Side-chain swaps in a minibinder for a Zymoseptoria tritici protein

The target is a PH domain-containing protein from Zymoseptoria tritici.

Target sequence: MASLRDDHESKPSLSAMFSNFTSADVTKWLENMEALLIQAQGYLMDSITTPDQHTQAEQRQMQDANQKFKLAKIAAARAGYLPGGEPDGRSQAELHQEMVELLEQLMTTIMLVSETAQVRRVAMVGSRSDGK

Starting minibinder: SLAERYDRLAEEYLAAARRESDPERRRTLIRKAVIVRIMRPLEAAGNGPARPLIEYLRKRLEGEER

Folding the sequences together gives this model.
């Protein structure tokens, strides 16, 4: 059990908060995260068409969020919380833990890209009058 | 409704961010709006398995008030 070598106080583990989710809770959570992902993508669309110094980092964050969403759905299916999972050979406890960790990681990634999208939108309003 | 109150709160944080000249404080206000956006659908689900997550997000929202 050497994985806790750091032993420093960190924020409470979000994975513990997902451990009691039912299949319905997981399904609804993923739908909600997808809605936020779609909203962030819409807000960042202008940076793709009119790139600036922030565009590359924004695109990377968006790619990371999309990838995490896909991975979370795959893990949920493997753990039996969504249909379409394929046999993996791991125990149910291991599959459940992987899903829980990815649900947490997905929230973190969605929070980051949503924040970035709103910063872009606020900055665009503030810079509109910069016509020179 | 509860959803409408959350939408209004998020809009208030974003409106405050638009008026804020300090970049750090502006980003904090935006982060609060994002937290509220995540909390909105969880509150609609009630007190079930999502309650610990709701409490975590509330504490995080309060921590951003500092």
């Amino acid at each position: 059990m050497a994985s806790l070598r750091d032993d420093h106080e960190s924020k409470p583990s979000l994975s513990a908060m997902f451990s009691n989710f039912t299949s319905a809770d997981v399904t609804k959570w993923l739908e909600n995260m997808e809605a936020l992902l779609i909203q962030a993508q819409g807000y960042l669309m202008d940076s793709i068409t009119t790139p600036d110094q922030h565009t590359q980092a924004e695109q990377r964050q968006m790619q990371d969020a999309n990838q995490k969403f896909k991975l979370a759905k795959i893990a949920a299916a493997r753990a039996g919380y969504l249909p379409g999972g394929e046999p993996d050979g791991r125990s149910q406890a291991e599959l459940h833990q992987e899903m829980v960790e990815l649900l947490e990681q997905l929230m973190t990634t969605i929070m980051l890209v949503s924040e970035t999208a709103q910063v872009r939108r606020v900055a665009m309003v503030g810079s509109r009058s910069d016509g020179k | 409704s509860l959803a409408e109150r959350y939408d209004r709160l998020a809009e208030e944080y974003l409106a405050a961010a638009r008026r804020e000249s300090d970049p750090e404080r502006r980003r904090t206000l935006i982060r609060k709006a994002v937290i509220v956006r995540i909390m909105r659908p969880l509150e609609a689900a009630g007190n079930g398995p999502a309650r610990p997550l709701i409490e975590y997000l509330r504490k995080r929202l309060e921590g951003e008030e500092r």

Every structure here is a prediction, and every statement about binding is inferred from those structures rather than measured.

1. What happens with T28R and I30V, both in the binder's second helix? T28 has no steady target contact, while I30 rests against target E115, Q118, V119 and V122. The pair ranks better and becomes the current lead. V30 keeps all those partners but V122, R28 finds none, and binder I38 gains target M33 and L36. The smaller valine may let the helix settle more comfortably, though neither swap is tested alone.

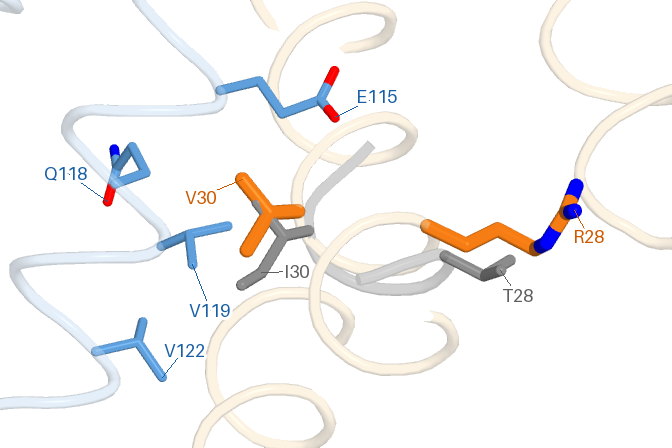
I30V and T28R with target E115, Q118, V119 and V122, showing old side chains in gray, new ones in orange and target residues in blue. Only one of the repeated predictions is pictured each time, with dashes for its possible hydrogen bonds; the description keeps to bonds found in a majority of the models.

2. How about N47D in a loop and P49L in the third helix? N47 hydrogen-bonds to target D25, and P49 lies against target N20, F21 and D25. This ranks far worse than the current lead. D47 loses contact, L49 meets target K28, and the binder shifts, breaking the salt bridge from its R27 to target E115. Repulsion between the new aspartate and target D25 may contribute.

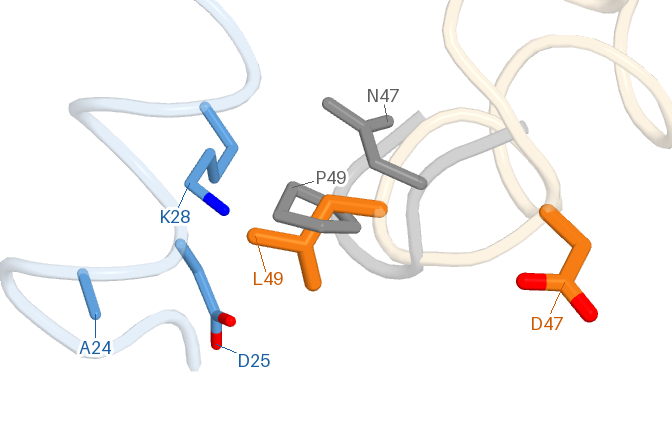
P49L and N47D near target A24, D25 and K28, with the old binder laid onto the new pose.

3. Binder I35, in the second helix, touches target M111, so what does the larger ring of I35W do? Predicted affinity decreases sharply. W35 reaches target M107 as well as M111, but binder I38 loses target L36, and binder L53 loses target F18 and W29. The bulk probably disturbs the neighboring hydrophobic packing.

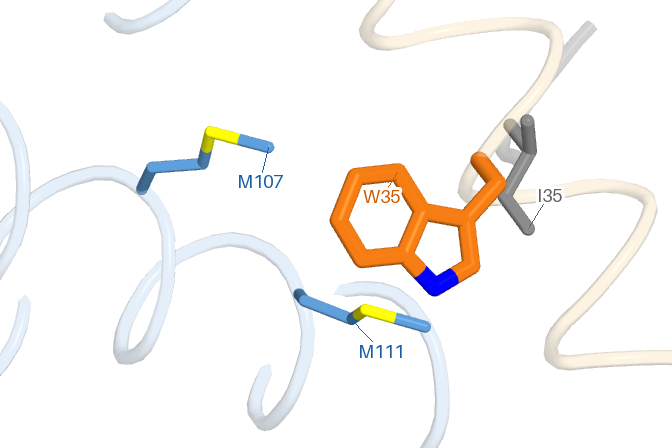
I35W with target M107 and M111.

4. What comes of R60I, where the third helix's arginine only grazes target M111? The design ranks worse. I60 makes no lasting contact, and binder V34 also loses target M111. A short, branched side chain may be poorly shaped to reach the target from here.

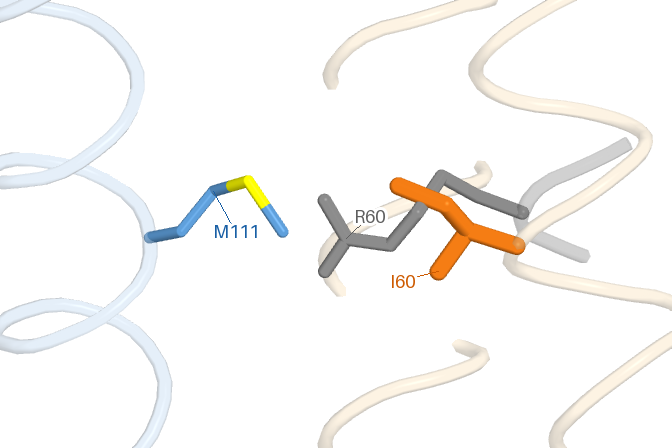
R60I with target M111.

5. Binder L14, in the first helix, touches target Q118, and binder Y56, in the third, touches target M17. How do L14P and Y56R fare? They rank far worse. P14 only brushes target V122, and R56 only brushes target P12. Proline can disrupt a helix, and arginine is a poor substitute for an aromatic ring beside methionine, so either could be responsible.

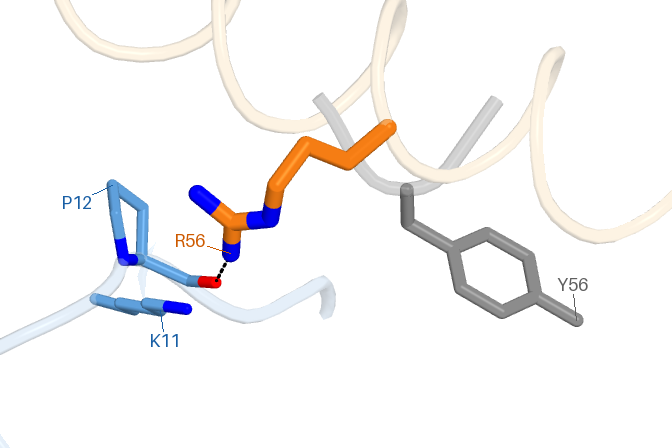
Y56R near target K11 and P12, with the old binder laid onto the new pose.

6. What about L53F, at a third-helix leucine nestled among target M17, F18, W29 and M107? Predicted affinity decreases. The pose shifts, and F53 keeps target M17 and M107 but trades F18 and W29 for P12 and L14. Both side chains are hydrophobic, so the likely difficulty is the size and rigidity of the ring.

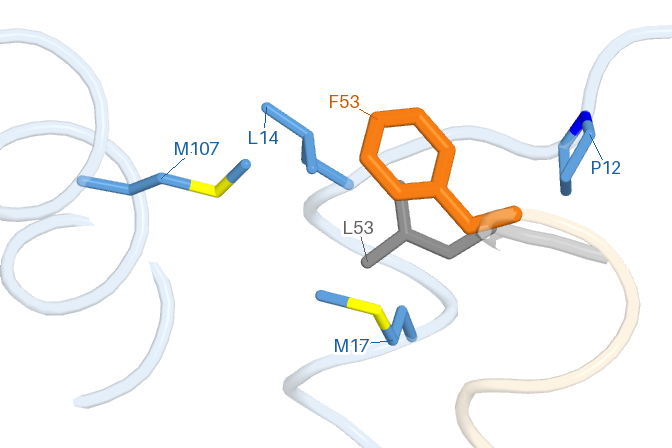
L53F with target P12, L14, M17 and M107, the old binder overlaid on the new pose.

7. And if L53F, in that same cluster, comes with L14A, trimming the binder leucine that touches target Q118? The result ranks far worse than the current lead. A14 hardly reaches Q118, F53 changes partners as before, and the shifted binder's R27 no longer lies against target E115 and V119. The drop exceeds that of L53F alone, suggesting that the bulk of binder L14 helps support the interface.

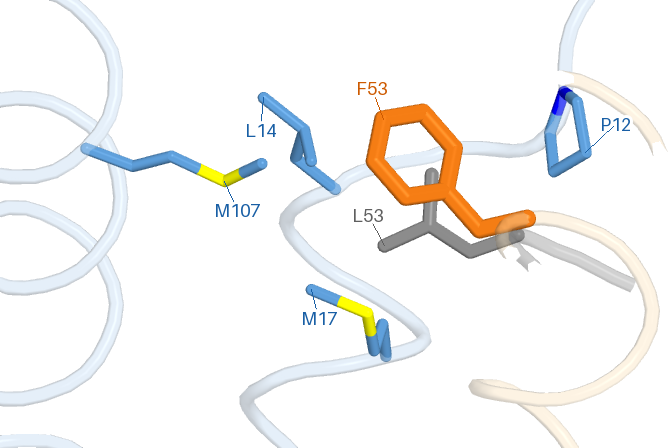
L53F in the L14A variant, with target P12, L14, M17 and M107 and the old binder overlaid on the new pose.

8. What if L53F is paired with R60E, reversing the charge that skims target M111? This ranks worse than the current lead. E60 has no steady partner, and F53 again sits against target P12, L14, M17 and M107 in a shifted pose. The outcome resembles L53F alone, so the phenylalanine may account for much of it.

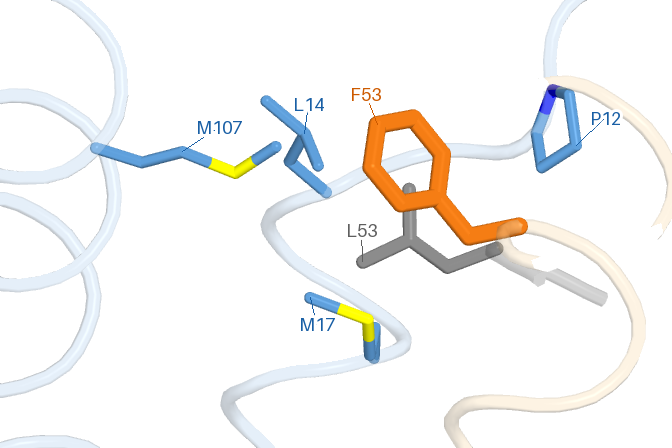
L53F in the R60E variant, with target P12, L14, M17 and M107 and the old binder overlaid on the new pose.

9. Binder R18, in the first helix, lies along target V122 and V125, while binder P49 meets target N20, F21 and D25. Where do R18L and P49V take the design? Predicted affinity decreases. L18 keeps both valines, and V49 loses target N20 but adds K28 and W29. Binder R27 and V30 lose packing against target E115, so gains at one end of the interface may come at the other's expense.

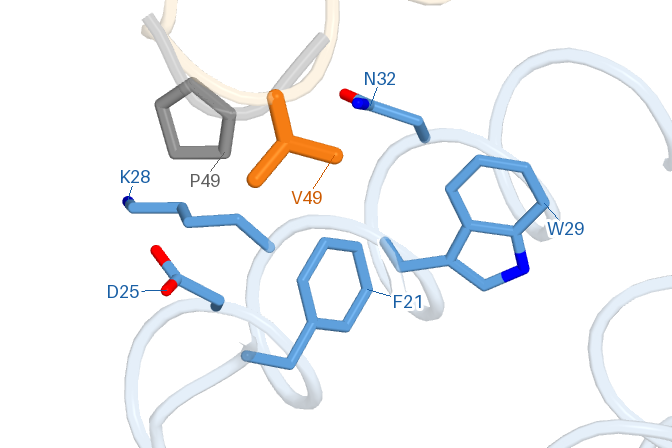
P49V with target F21, D25, K28, W29 and N32, the old binder laid onto the new pose.

10. How does the third helix respond to Y56M and R60M, where Y56 touches target M17 and R60 grazes target M111? The variant ranks far worse. Yet M56 touches target L14 and M17, and M60 settles against M111, although binder I38 loses target M33. The contacts do not explain so large a drop.

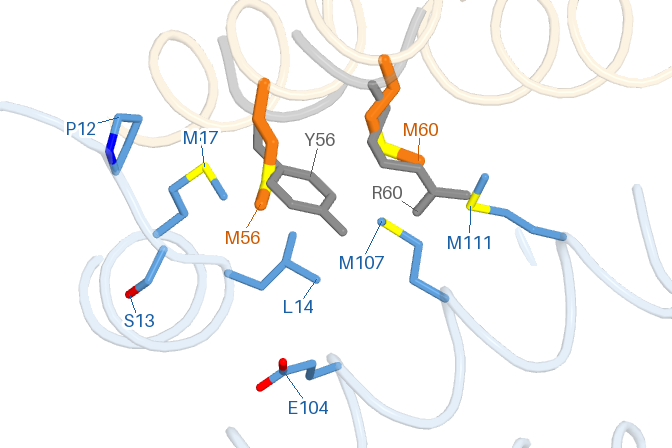
Y56M and R60M with target P12, S13, L14, M17, E104, M107 and M111.

11. What follows from R26A, shortening a second-helix arginine that leans on target V122? It ranks worse than the current lead. A26 no longer holds any target contact. Arginine's long stem can act as a hydrophobic surface, and that is probably what is missed here.

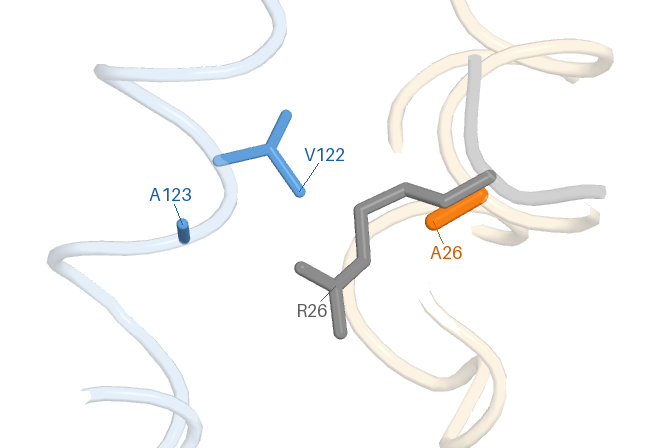
R26A with target V122 and A123.

12. Binder R18 covers target V122 and V125, and binder L57, in the third helix, just reaches target M107. What do R18H and L57A do? Predicted affinity decreases greatly. H18 retains both valines, but A57 loses contact, binder P49 leaves target N20 and D25, and binder L53 leaves target F18. L57 may help position its helix, though the histidine could share the blame.

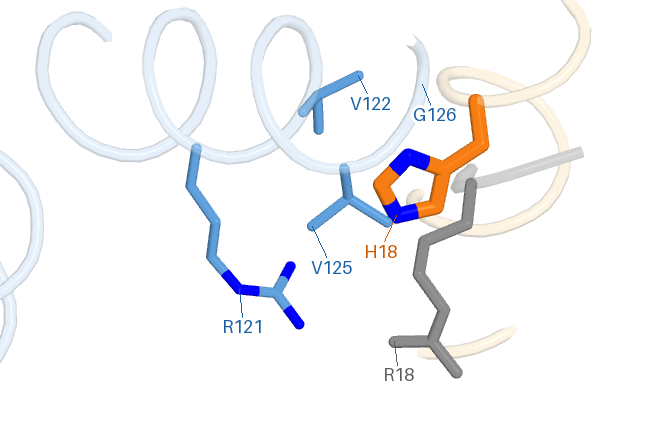
R18H with target R121, V122, V125 and G126.

13. What about P41V and R60L, with P41 in the second helix touching target N32 and R60 skimming target M111? The pair ranks better and is carried into the current lead. V41 meets target A35, L36 and Q39, and L60 meets target P12. Binder R37 gains target Y43 and a backbone hydrogen bond to Q39, while binder I38 loses target W29 and M33. Replacing proline may relax the helix, and leucine may fit where isoleucine did not, but the credit cannot be divided.

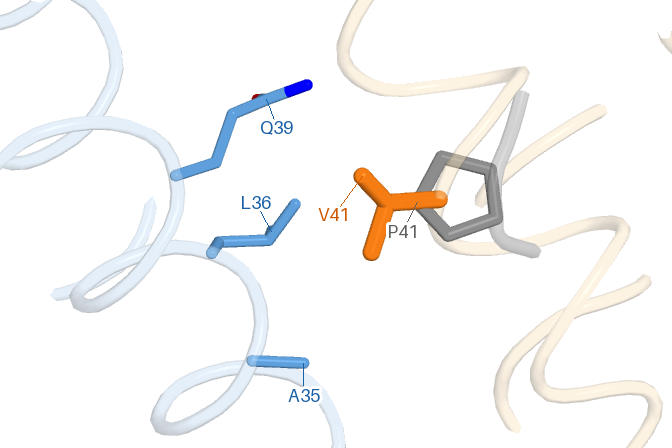
P41V with target A35, L36 and Q39, the old binder laid onto the new pose.

14. Second-helix R37 now lies against target Y43 and has that backbone hydrogen bond to target Q39, so what does R37A do? Predicted affinity increases, and this becomes the current lead. A37 gives up Y43 but keeps the hydrogen bond, which needs no long side chain. Alanine may help by favoring the helix and removing a flexible, charged group that contributed little.

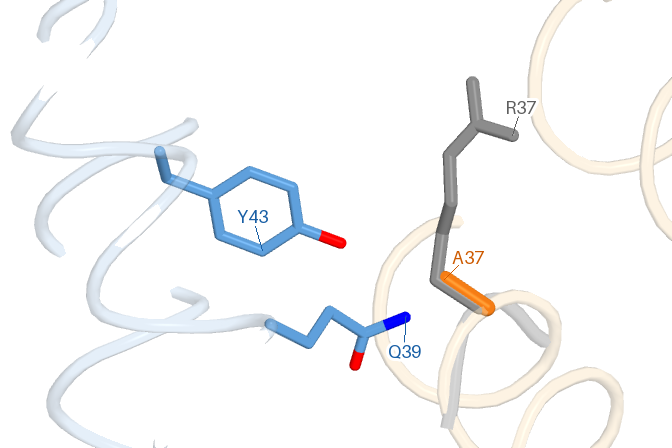
R37A with target Q39 and Y43.

15. How do R27D and L42Q fare in the second helix? R27 forms a salt bridge with target E115 and touches target V119, while L42 rests on target N32. The design ranks far worse. The binder can no longer be placed reliably, so its new contacts are unknown. Aspartate would plausibly repel E115, and the loss of a hydrophobic leucine may add to the harm.

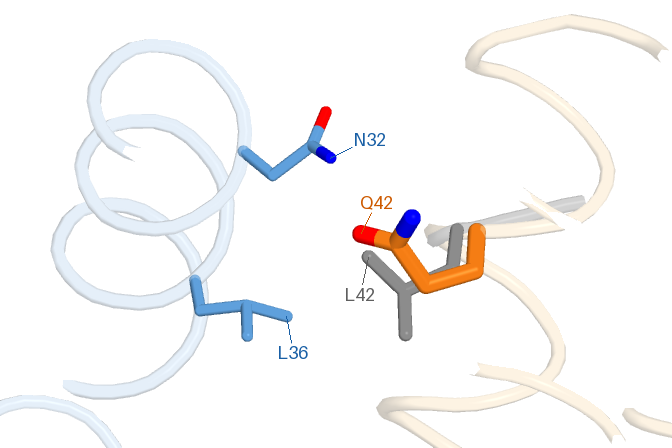
L42Q near target N32 and L36, with the variant laid onto the earlier design's pose.

16. Binder R31, one turn along from R27, also forms a salt bridge with target E115. What does R31Y bring? Predicted affinity decreases steeply. Y31 touches target M111 instead, and binder L57 loses its contact with that methionine. A neutral ring cannot replace the charge pairing, which is the likeliest cause.

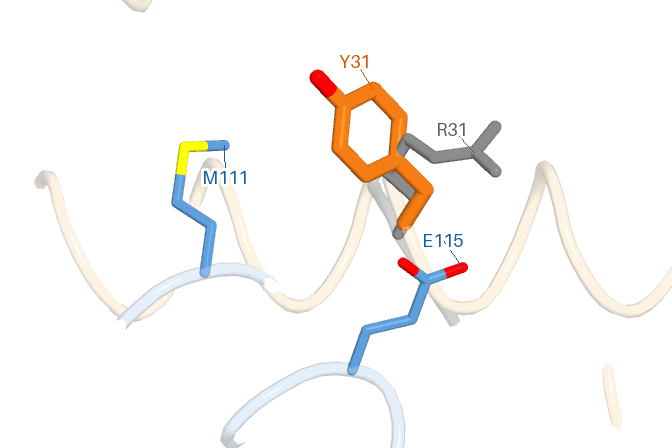
R31Y with target M111 and E115.

The best design is the one from trial 14, which carries T28R, I30V, R37A, P41V and R60L and ranks far better than the start.

Final sequence: SLAERYDRLAEEYLAAARRESDPERRRRLVRKAVIVAIMRVLEAAGNGPARPLIEYLRKLLEGEER

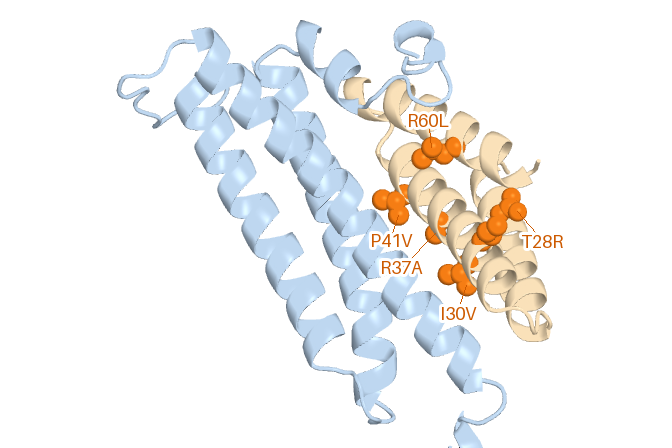
The final complex, with the target in pale blue, the binder in pale orange and side chains that differ from the start as orange spheres.

What, then, does this target want? The predictions favor arginines at binder positions 27 and 31 to pair with target E115, and long side chains at 18 and 26 to lie along target V122. They favor compact hydrophobic residues along the rest of the second helix: V30 and V34 near target Q118, isoleucine at 35, I38 and V41 against target L36, and alanine at 37 beside target Q39. In the third helix, they favor keeping P49 against target F21 and W29, L53 between target W29 and M107, Y56 by target P12 and L14, and L57 on target M111. Several of these preferences rest on paired swaps, and those for binder V34 and I38 on contacts alone.

The predictions argue against losing the positive charges near target E115, placing aromatic rings at binder positions 35 or 53, and putting isoleucine at 60. Less certainly, they disfavor an acid at binder position 47 and proline or alanine at 14. Overall, they favor side chains sized to preserve their neighbors' packing over those that simply touch more of the target.